A 65-residue minibinder against a Lupinus S-protein homolog

Target sequence: MTVLVNKTVLSWFMLVTIFVTMQMMDDVESGILPRANIGITNKLQNLDLVFHCKDKVRDDGFRALSPNQRYKFGFTLDILLNHTLWYCRFGWLDEIHYFDIYSQQRDRCKTCEWFIHPNGPCRFVTETETDICYTWNDKGPPLTLKPLHSLGRN

Starting binder sequence: MTYDDLPPRLRRLFRLWFAATGLPPDDVPSAVDEILARIPSPNPTPSEILRYFADYMNRRRRRRR

The predicted pose of the binder on its target:
Amino acid sequence: MTVLVNKTVLSWFMLVTIFVTMQMMDDVESGILPRANIGITNKLQNLDLVFHCKDKVRDDGFRALSPNQRYKFGFTLDILLNHTLWYCRFGWLDEIHYFDIYSQQRDRCKTCEWFIHPNGPCRFVTETETDICYTWNDKGPPLTLKPLHSLGRN
Amino acid sequence: MTYDDLPPRLRRLFRLWFAATGLPPDDVPSAVDEILARIPSPNPTPSEILRYFADYMNRRRRRRR
Repeated sequence: MTVLVNKTVLSWFMLVTIFVTMQMMDDVESGILPRANIGITNKLQNLDLVFHCKDKVRDDGFRALSPNQRYKFGFTLDILLNHTLWYCRFGWLDEIHYFDIYSQQRDRCKTCEWFIHPNGPCRFVTETETDICYTWNDKGPPLTLKPLHSLGRN
Repeated sequence: MTYDDLPPRLRRLFRLWFAATGLPPDDVPSAVDEILARIPSPNPTPSEILRYFADYMNRRRRRRR
């Protein structure tokens, strides 16, 4: 009887230790992974912007910005496949537009700054101090996007 | 204020956003009325309405989890 009680206590201790270790490993992995941030600024002329950004498993929720307001959110990068992709819907008036706001294949910025204009989003390039502007992808998410031209920041 | 009191462009915006969530078109007016009912102002601005819309959508997202 006493031997069985000791085995049960050791079994419970091992189960608790494994559970605590698994919890600590999950937290450490989340804290070590490389991160990126997205800044979104509403540059619509006197129009409110509504948007919703998500990736395959994460959802940043619905956001509303008055003119010239900025919103920022961050996320960990997928180091296994190196293929983190965030896509957003942007709406104002009776228009809704689609754009991949972050692609690990396309983007290398630590914080990627986007400025939302009616004709498309523009990203600020710190190295050149210029904007790269894109068209909206209303046909569905592309694997890659090509900039139309560089624009000065407004 | 109710859904029918909104400018046509704002009503179309709501129909577009709710269609993306799978809400039936016939249910959009009552969903928007729920949003408008939470706004304390008697004559809310479009910015105020859209902020409450974002909050409403986020609460419904959380319930589906």

The site lay largely on the target's strands, where Val50, Phe62 and Ile96 offered nonpolar surface, bordered by loops carrying Asp48, Asp59, Leu93 and Asp94. The starting binder met it with helices 1 and 3. All structures and outcomes were computed, each effect coming from a comparison of predicted interfaces, and nothing was measured. Each mutant was made from, and compared with, the best design so far, called the template.

1. L16E/L50R was predicted to be strongly affinity-reducing. Binder Leu16 had rested on target Asp94 and Ile96, and Leu50 on target Asp48 and Val50. The mutant could not be placed with confidence. A glutamate beside Asp94 invites repulsion, and an arginine may have been awkward over Val50, but either could have been responsible.

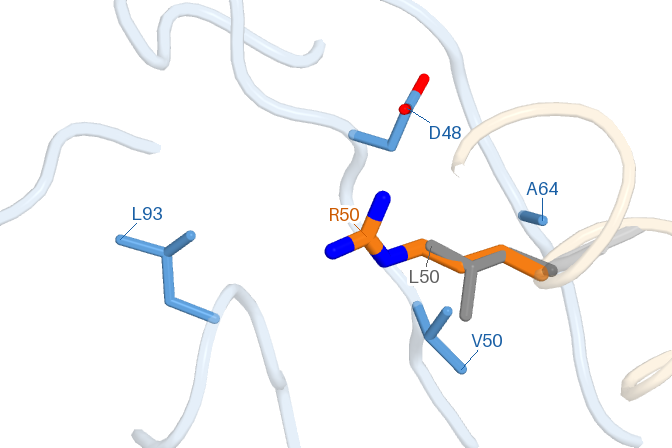
L50R near target Asp48, Val50, Ala64 and Leu93, with the old side chain gray, the new one orange and target residues blue. Throughout, dashed lines are the polar contacts of just the one model drawn; some don't hold up in repeat predictions, and the text doesn't count them.

2. Against the template, the predicted outcome for L13Y/W17Q was a wash, and the template stayed. Binder Trp17 had covered a broad patch including target Val50, Phe62, Arg89, Gly91 and Ile96. In a shifted pose, Gln17 touched Ile96 and hydrogen-bonded to Arg89, while binder Tyr13 kept target Leu93 and added Trp92. These gains may have offset the lost indole.

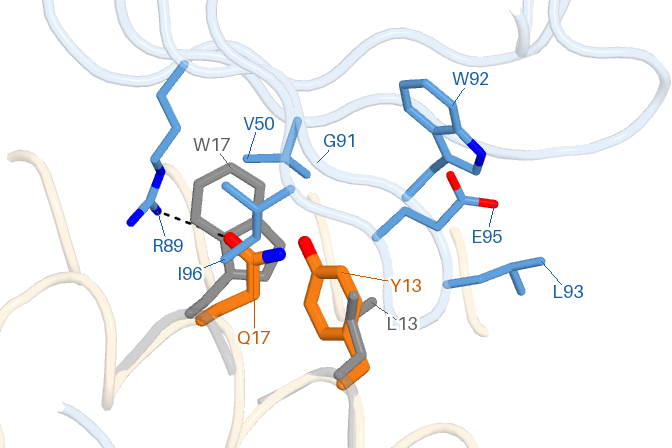
W17Q and L13Y with target Arg89, Trp92, Leu93 and Ile96.

3. N58A/R61Y seemed to diminish predicted affinity sharply, leaving no reliable pose. Binder Asn58 had hydrogen-bonded to the backbone of target Phe62, and Arg61 had formed a salt bridge with target Asp59. Alanine cannot make that side-chain bond, and tyrosine has no charge, so the pair gave up both polar links.

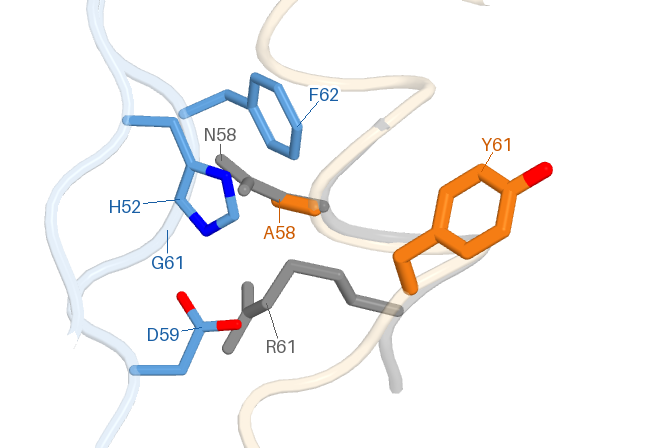
R61Y and N58A beside target Asp59, Gly61 and Phe62.

4. For modelled binding, W17Y/A54G was highly detrimental. No convincing complex emerged. Tyrosine would cover the patch around target Val50 and Arg89 differently from tryptophan. Glycine removed the methyl that binder Ala54 had set against target Phe62 and Arg63, and may also have loosened helix 3.

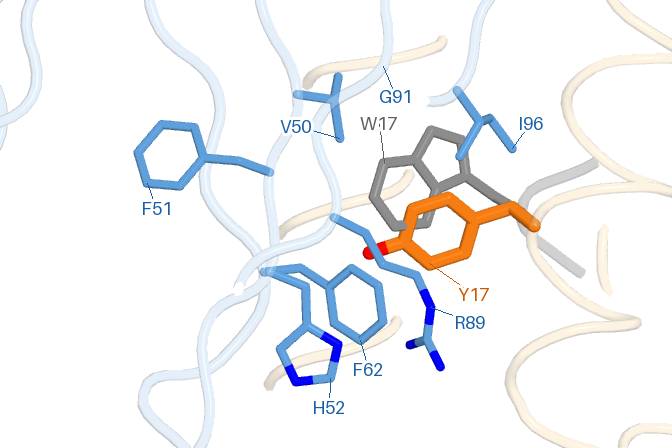
W17Y among target Val50, Phe62, Arg89 and Ile96.

5. With F53L/M57D applied, predicted binding was greatly reduced and the pose became uncertain. Binder Phe53 had lain against target Val50, and Met57 against target Phe62. A short, charged aspartate is a poor partner for a phenyl ring and was the likelier culprit, although the smaller Leu53 may have contributed.

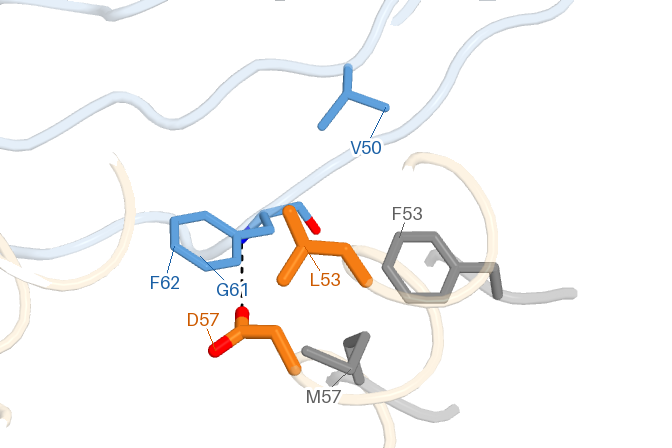
M57D and F53L facing target Val50, Gly61 and Phe62.

6. L50A/R60L was predicted to be strongly affinity-enhancing, and it became the template. Binder Ala50 only grazed target Asp48, Val50 and Ala64, while Leu60 reached target Leu148, where the arginine had made no lasting contact. The pose shifted, and binder Trp17 left target Phe51 and His52. Trimming position 50 may have let the helix settle while Leu60 added nonpolar contact, but the two effects were not separated.

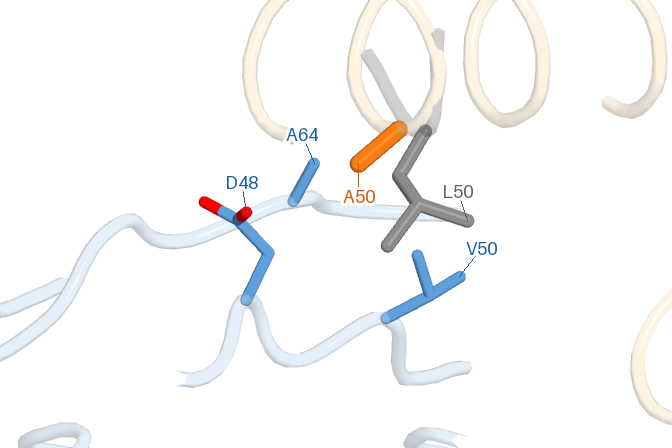
L50A beside target Asp48, Val50 and Ala64.

7. The computed outcome for L16Y/S47N was a heavy loss, with no dependable pose. In the template, binder Leu16 touched target Ile96, and Ser47 hydrogen-bonded to target Asp48 and Ser66. Both replacements were larger, so the ring may have crowded Ile96, or the amide may have missed the geometry that suited a short hydroxyl.

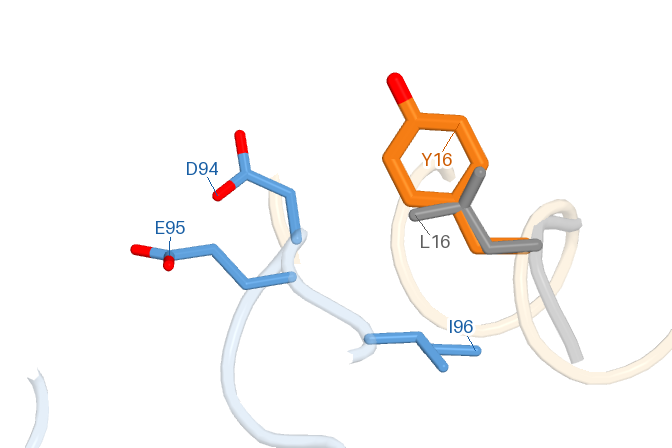
L16Y near target Asp94, Glu95 and Ile96.

8. W17F/M57F appeared to weaken modelled affinity severely. The binder no longer docked with confidence. Phenylalanine offered less surface than binder Trp17 to the patch around target Val50 and Arg89, and at position 57 it put a rigid ring where flexible methionine had fitted against target Phe62. Keeping both positions hydrophobic was apparently not enough.

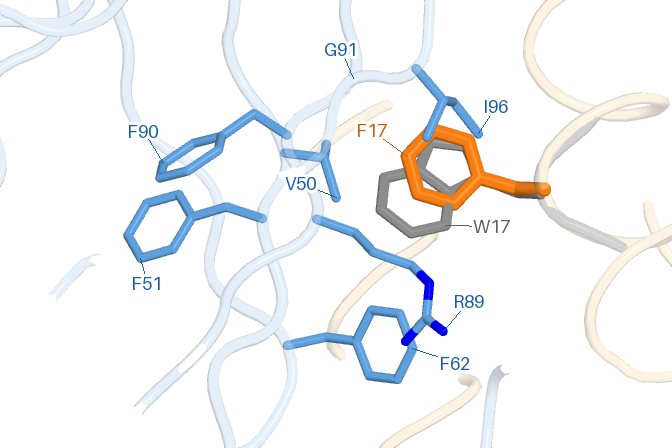
W17F with target Val50, Phe62, Arg89 and Ile96.

9. For predicted binding, N58K/L60F was very damaging, and no trustworthy pose was found. Lysine would struggle to reproduce the short hydrogen bond from binder Asn58 to the backbone of target Phe62. Phenylalanine may also have been too bulky where binder Leu60 had met target Leu148.

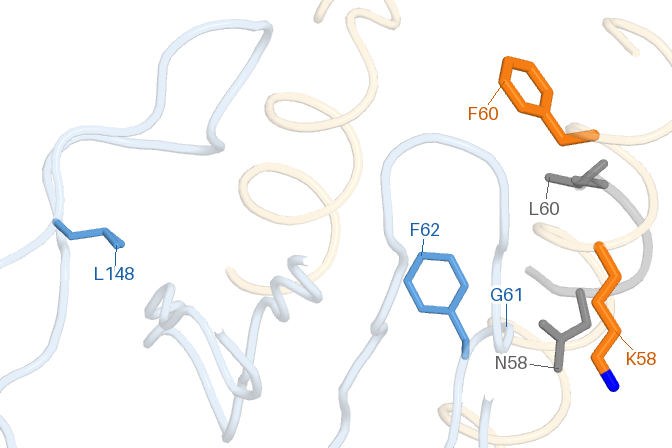
N58K and L60F near target Gly61, Phe62 and Leu148.

10. With L13K/F53P in place, expected binding fell steeply and the complex was left ill-defined. Binder Leu13 had nestled against target Gly91, Trp92 and Leu93, an unpromising place for a charge. Proline took away the ring that had covered target Val50 and probably distorted helix 3 as well.

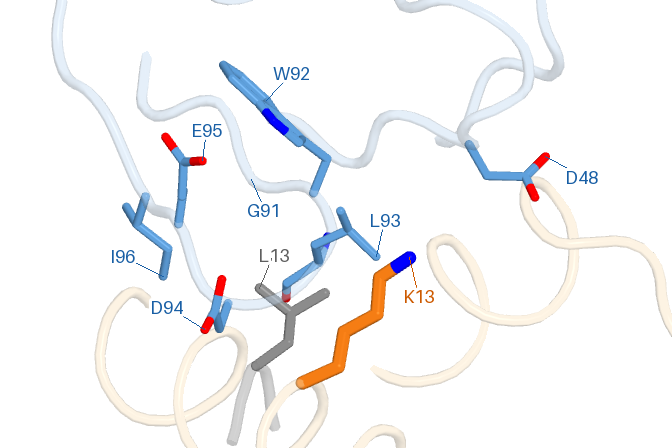
L13K beside target Gly91, Trp92 and Leu93.

11. W17L/N58L was predicted to be strongly affinity-reducing, giving no credible pose. Leucine could cover only part of the patch under binder Trp17. At position 58 it roughly matched asparagine in size but could not hydrogen-bond to the backbone of target Phe62, so the mutant probably sacrificed both packing and a polar anchor.

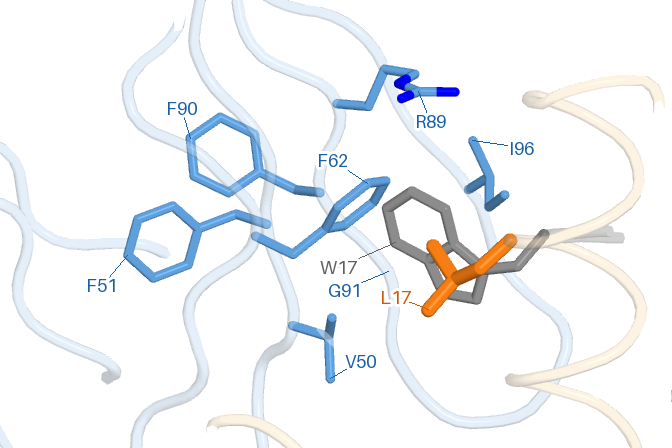
W17L among target Val50, Phe62, Arg89 and Ile96.

12. Relative to the template, T21E/R61L was a predicted gain, and both substitutions were carried forward. Binder Thr21 had simply touched target Leu148. Glu21 kept that contact, added a hydrogen bond between their backbones and formed a salt bridge with target Arg89. Binder Leu61 gave up the arginine's salt bridge to target Asp59 and leaned on Phe62 and Leu148, while binder Asn58 lost touch with target Gly61. Exchanging one ion pair for another while adding nonpolar packing plausibly explained the gain.

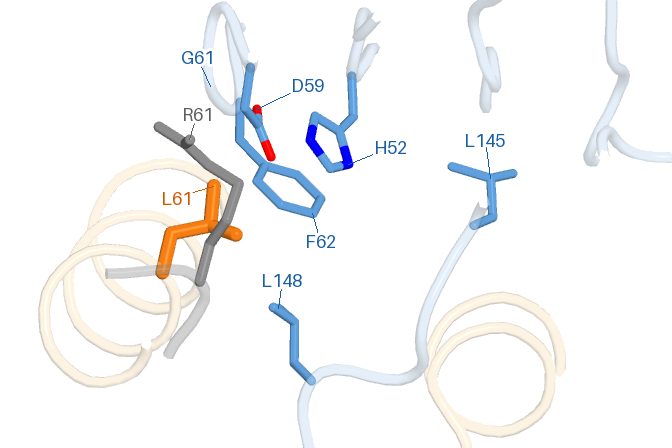
R61L with target Asp59, Phe62 and Leu148.

13. L13Y/Y56L seemed to leave predicted affinity intact and was not adopted. Binder Tyr13 met target Gly91, Trp92 and Leu93 just as leucine had, and neither residue at position 56 engaged the target steadily. Smaller rearrangements may have cancelled out: binder Glu21, for instance, traded its packing on target Leu148 for packing and a hydrogen bond with His52.

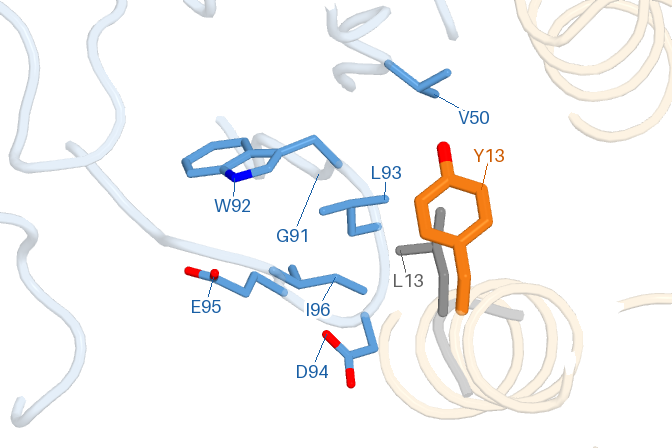
L13Y against target Gly91, Trp92 and Leu93.

14. For modelled binding, A54Y/R64M was severely detrimental, and the pose was no longer secure. Binder Ala54 had sat close against target Phe62 and Arg63, probably leaving little room for a tyrosine. Methionine might have preserved the packing of binder Arg64 on target Leu148 and Leu151, but its effect could not be judged separately.

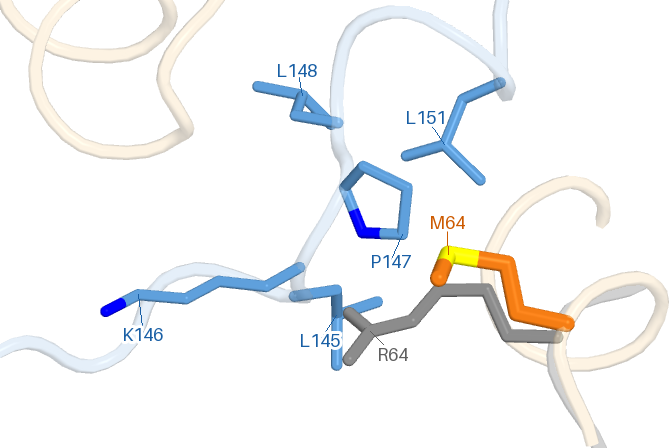
R64M near target Pro147, Leu148 and Leu151.

15. With W17F/M57L applied, predicted binding was reduced. Binder Phe17 retained much of the tryptophan's patch but lost target Phe51 and Phe90. Leu57 held target Phe62 without reaching Leu148 as methionine had, and binder Glu21 also shifted its packing from Leu148 to Phe62. Both replacements appeared to cover less of the target than the originals.

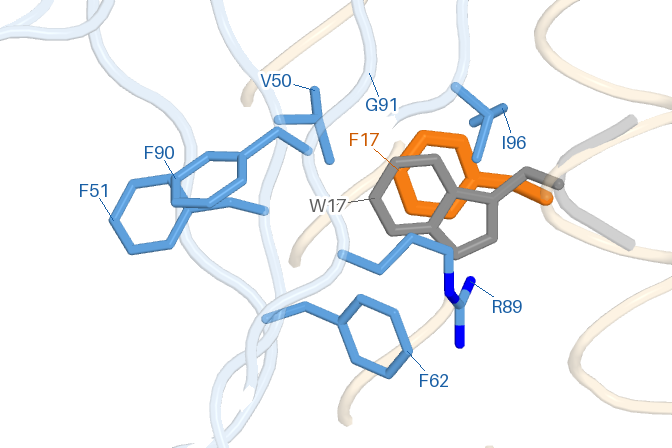
W17F with target Phe51, Phe62, Arg89 and Phe90.

16. R9F/L61Y was predicted to be strongly affinity-reducing. Binder Phe9 still lay against target Leu93 and Asp94 but could not keep the arginine's salt bridge to Asp94. Binder Tyr61 stayed on target Phe62 and exchanged Leu148 for His52, while binder Ala20 came away from target Arg89. The lost ion pair and the weaker hold on Leu148 may both have mattered.

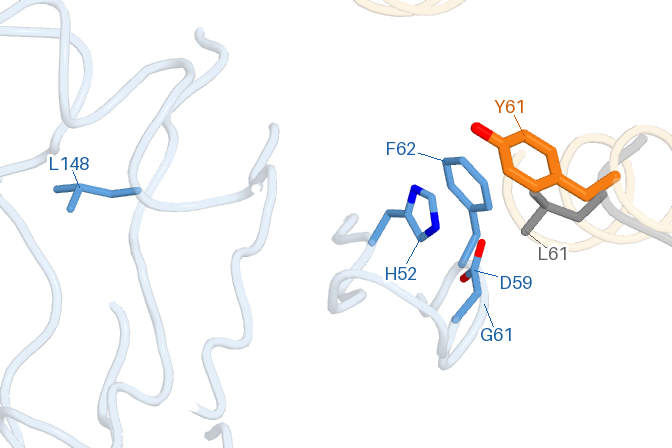
L61Y among target His52, Phe62 and Leu148.

17. The modelled outcome for P46N/R64Q was a gain, and this mutant became the template. Binder Asn46, like the proline, only brushed target Asp48. Gln64 kept target Leu151 but lost Leu148, and binder Leu10 took over from Leu13 against target Leu93. These contacts did not readily explain the improvement.

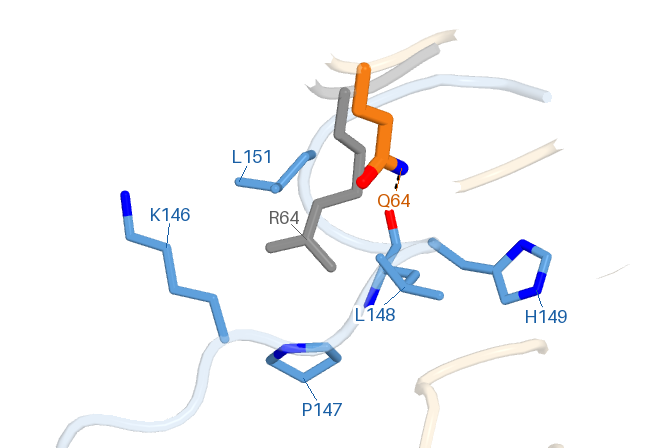
R64Q beside target Leu148, His149 and Leu151.

18. R9L/M57L seemed to diminish predicted affinity. Binder Leu9 remained against target Leu93 and Asp94, but the salt bridge and backbone hydrogen bond to Asp94 disappeared. Leu57 again fell short of target Leu148, and other contacts slipped, including that of binder Gln64 with target Leu151. The result fitted a preference for charge at position 9 and reach at 57, without isolating either.

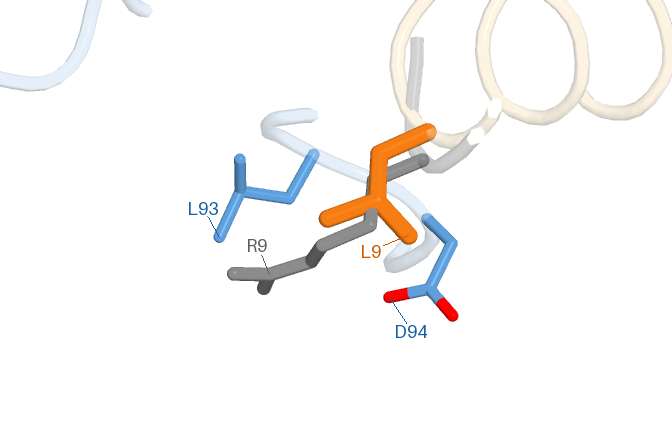
R9L next to target Leu93 and Asp94.

19. For computed binding, L13M/L61I was detrimental. Binder Met13 touched target Leu93 in place of Gly91 and Trp92, and the β-branched Ile61 kept target Phe62 but lost Asp59. Binder Arg9 lost its packing and backbone hydrogen bond with target Asp94, although Arg12 gained a salt bridge there. Even these conservative substitutions appeared to disturb the fit.

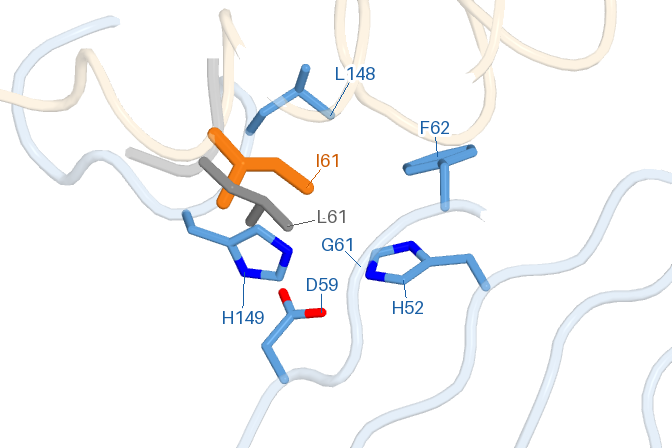
L61I with target Asp59, Phe62 and Leu148.

The best design overall was mutant 17, which carried T21E/P46N/L50A/R60L/R61L/R64Q. It had a confidently modelled interface and was predicted to bind far better than the starting design.

Final binder sequence: MTYDDLPPRLRRLFRLWFAAEGLPPDDVPSAVDEILARIPSPNPTNSEIARYFADYMNRLLRRQR

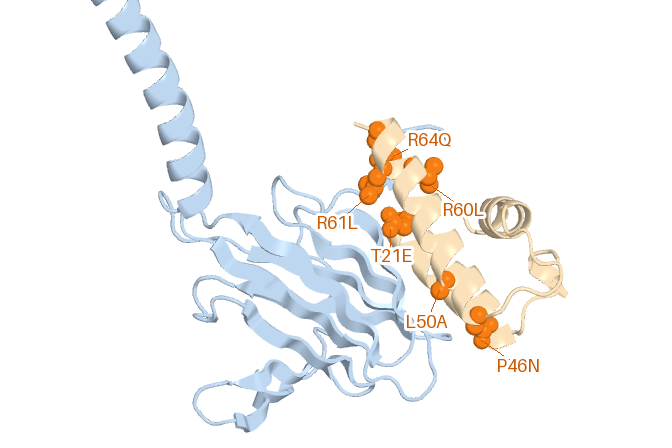
The whole final complex, with the target pale blue, the binder pale orange and side chains that differ from the start as orange spheres.

The predictions favored a nonpolar center held by a few polar contacts, although paired substitutions make each single-position preference an inference. On binder helix 1, they favored Trp17 across target Val50, Phe62, Arg89 and Ile96, with leucines at 13 and 16 alongside. Tyrosine was tolerated at 13, and glutamine at 17 held level in combination with it. Binder Arg9 and Glu21 supplied charges complementary to target Asp94 and Arg89.

On binder helix 3, they favored Ser47 bonding to target Asp48, Phe53 over target Val50, and small alanines at 50 and 54. Target Phe62 was best served by binder Met57 and Leu61 for packing and Asn58 for its backbone, with Met57 also reaching target Leu148. Leu60, Asn46 and Gln64 arrived in improved mutants, but of these only Gln64 kept a clear contact, with target Leu151.

The predictions argued against putting charges at binder positions 13, 16, 50 or 57, tyrosine at 16, 54 or 61, or glycine or proline within helix 3. They also argued against shortening Met57 or giving up the polar side chains of Arg9 and Asn58.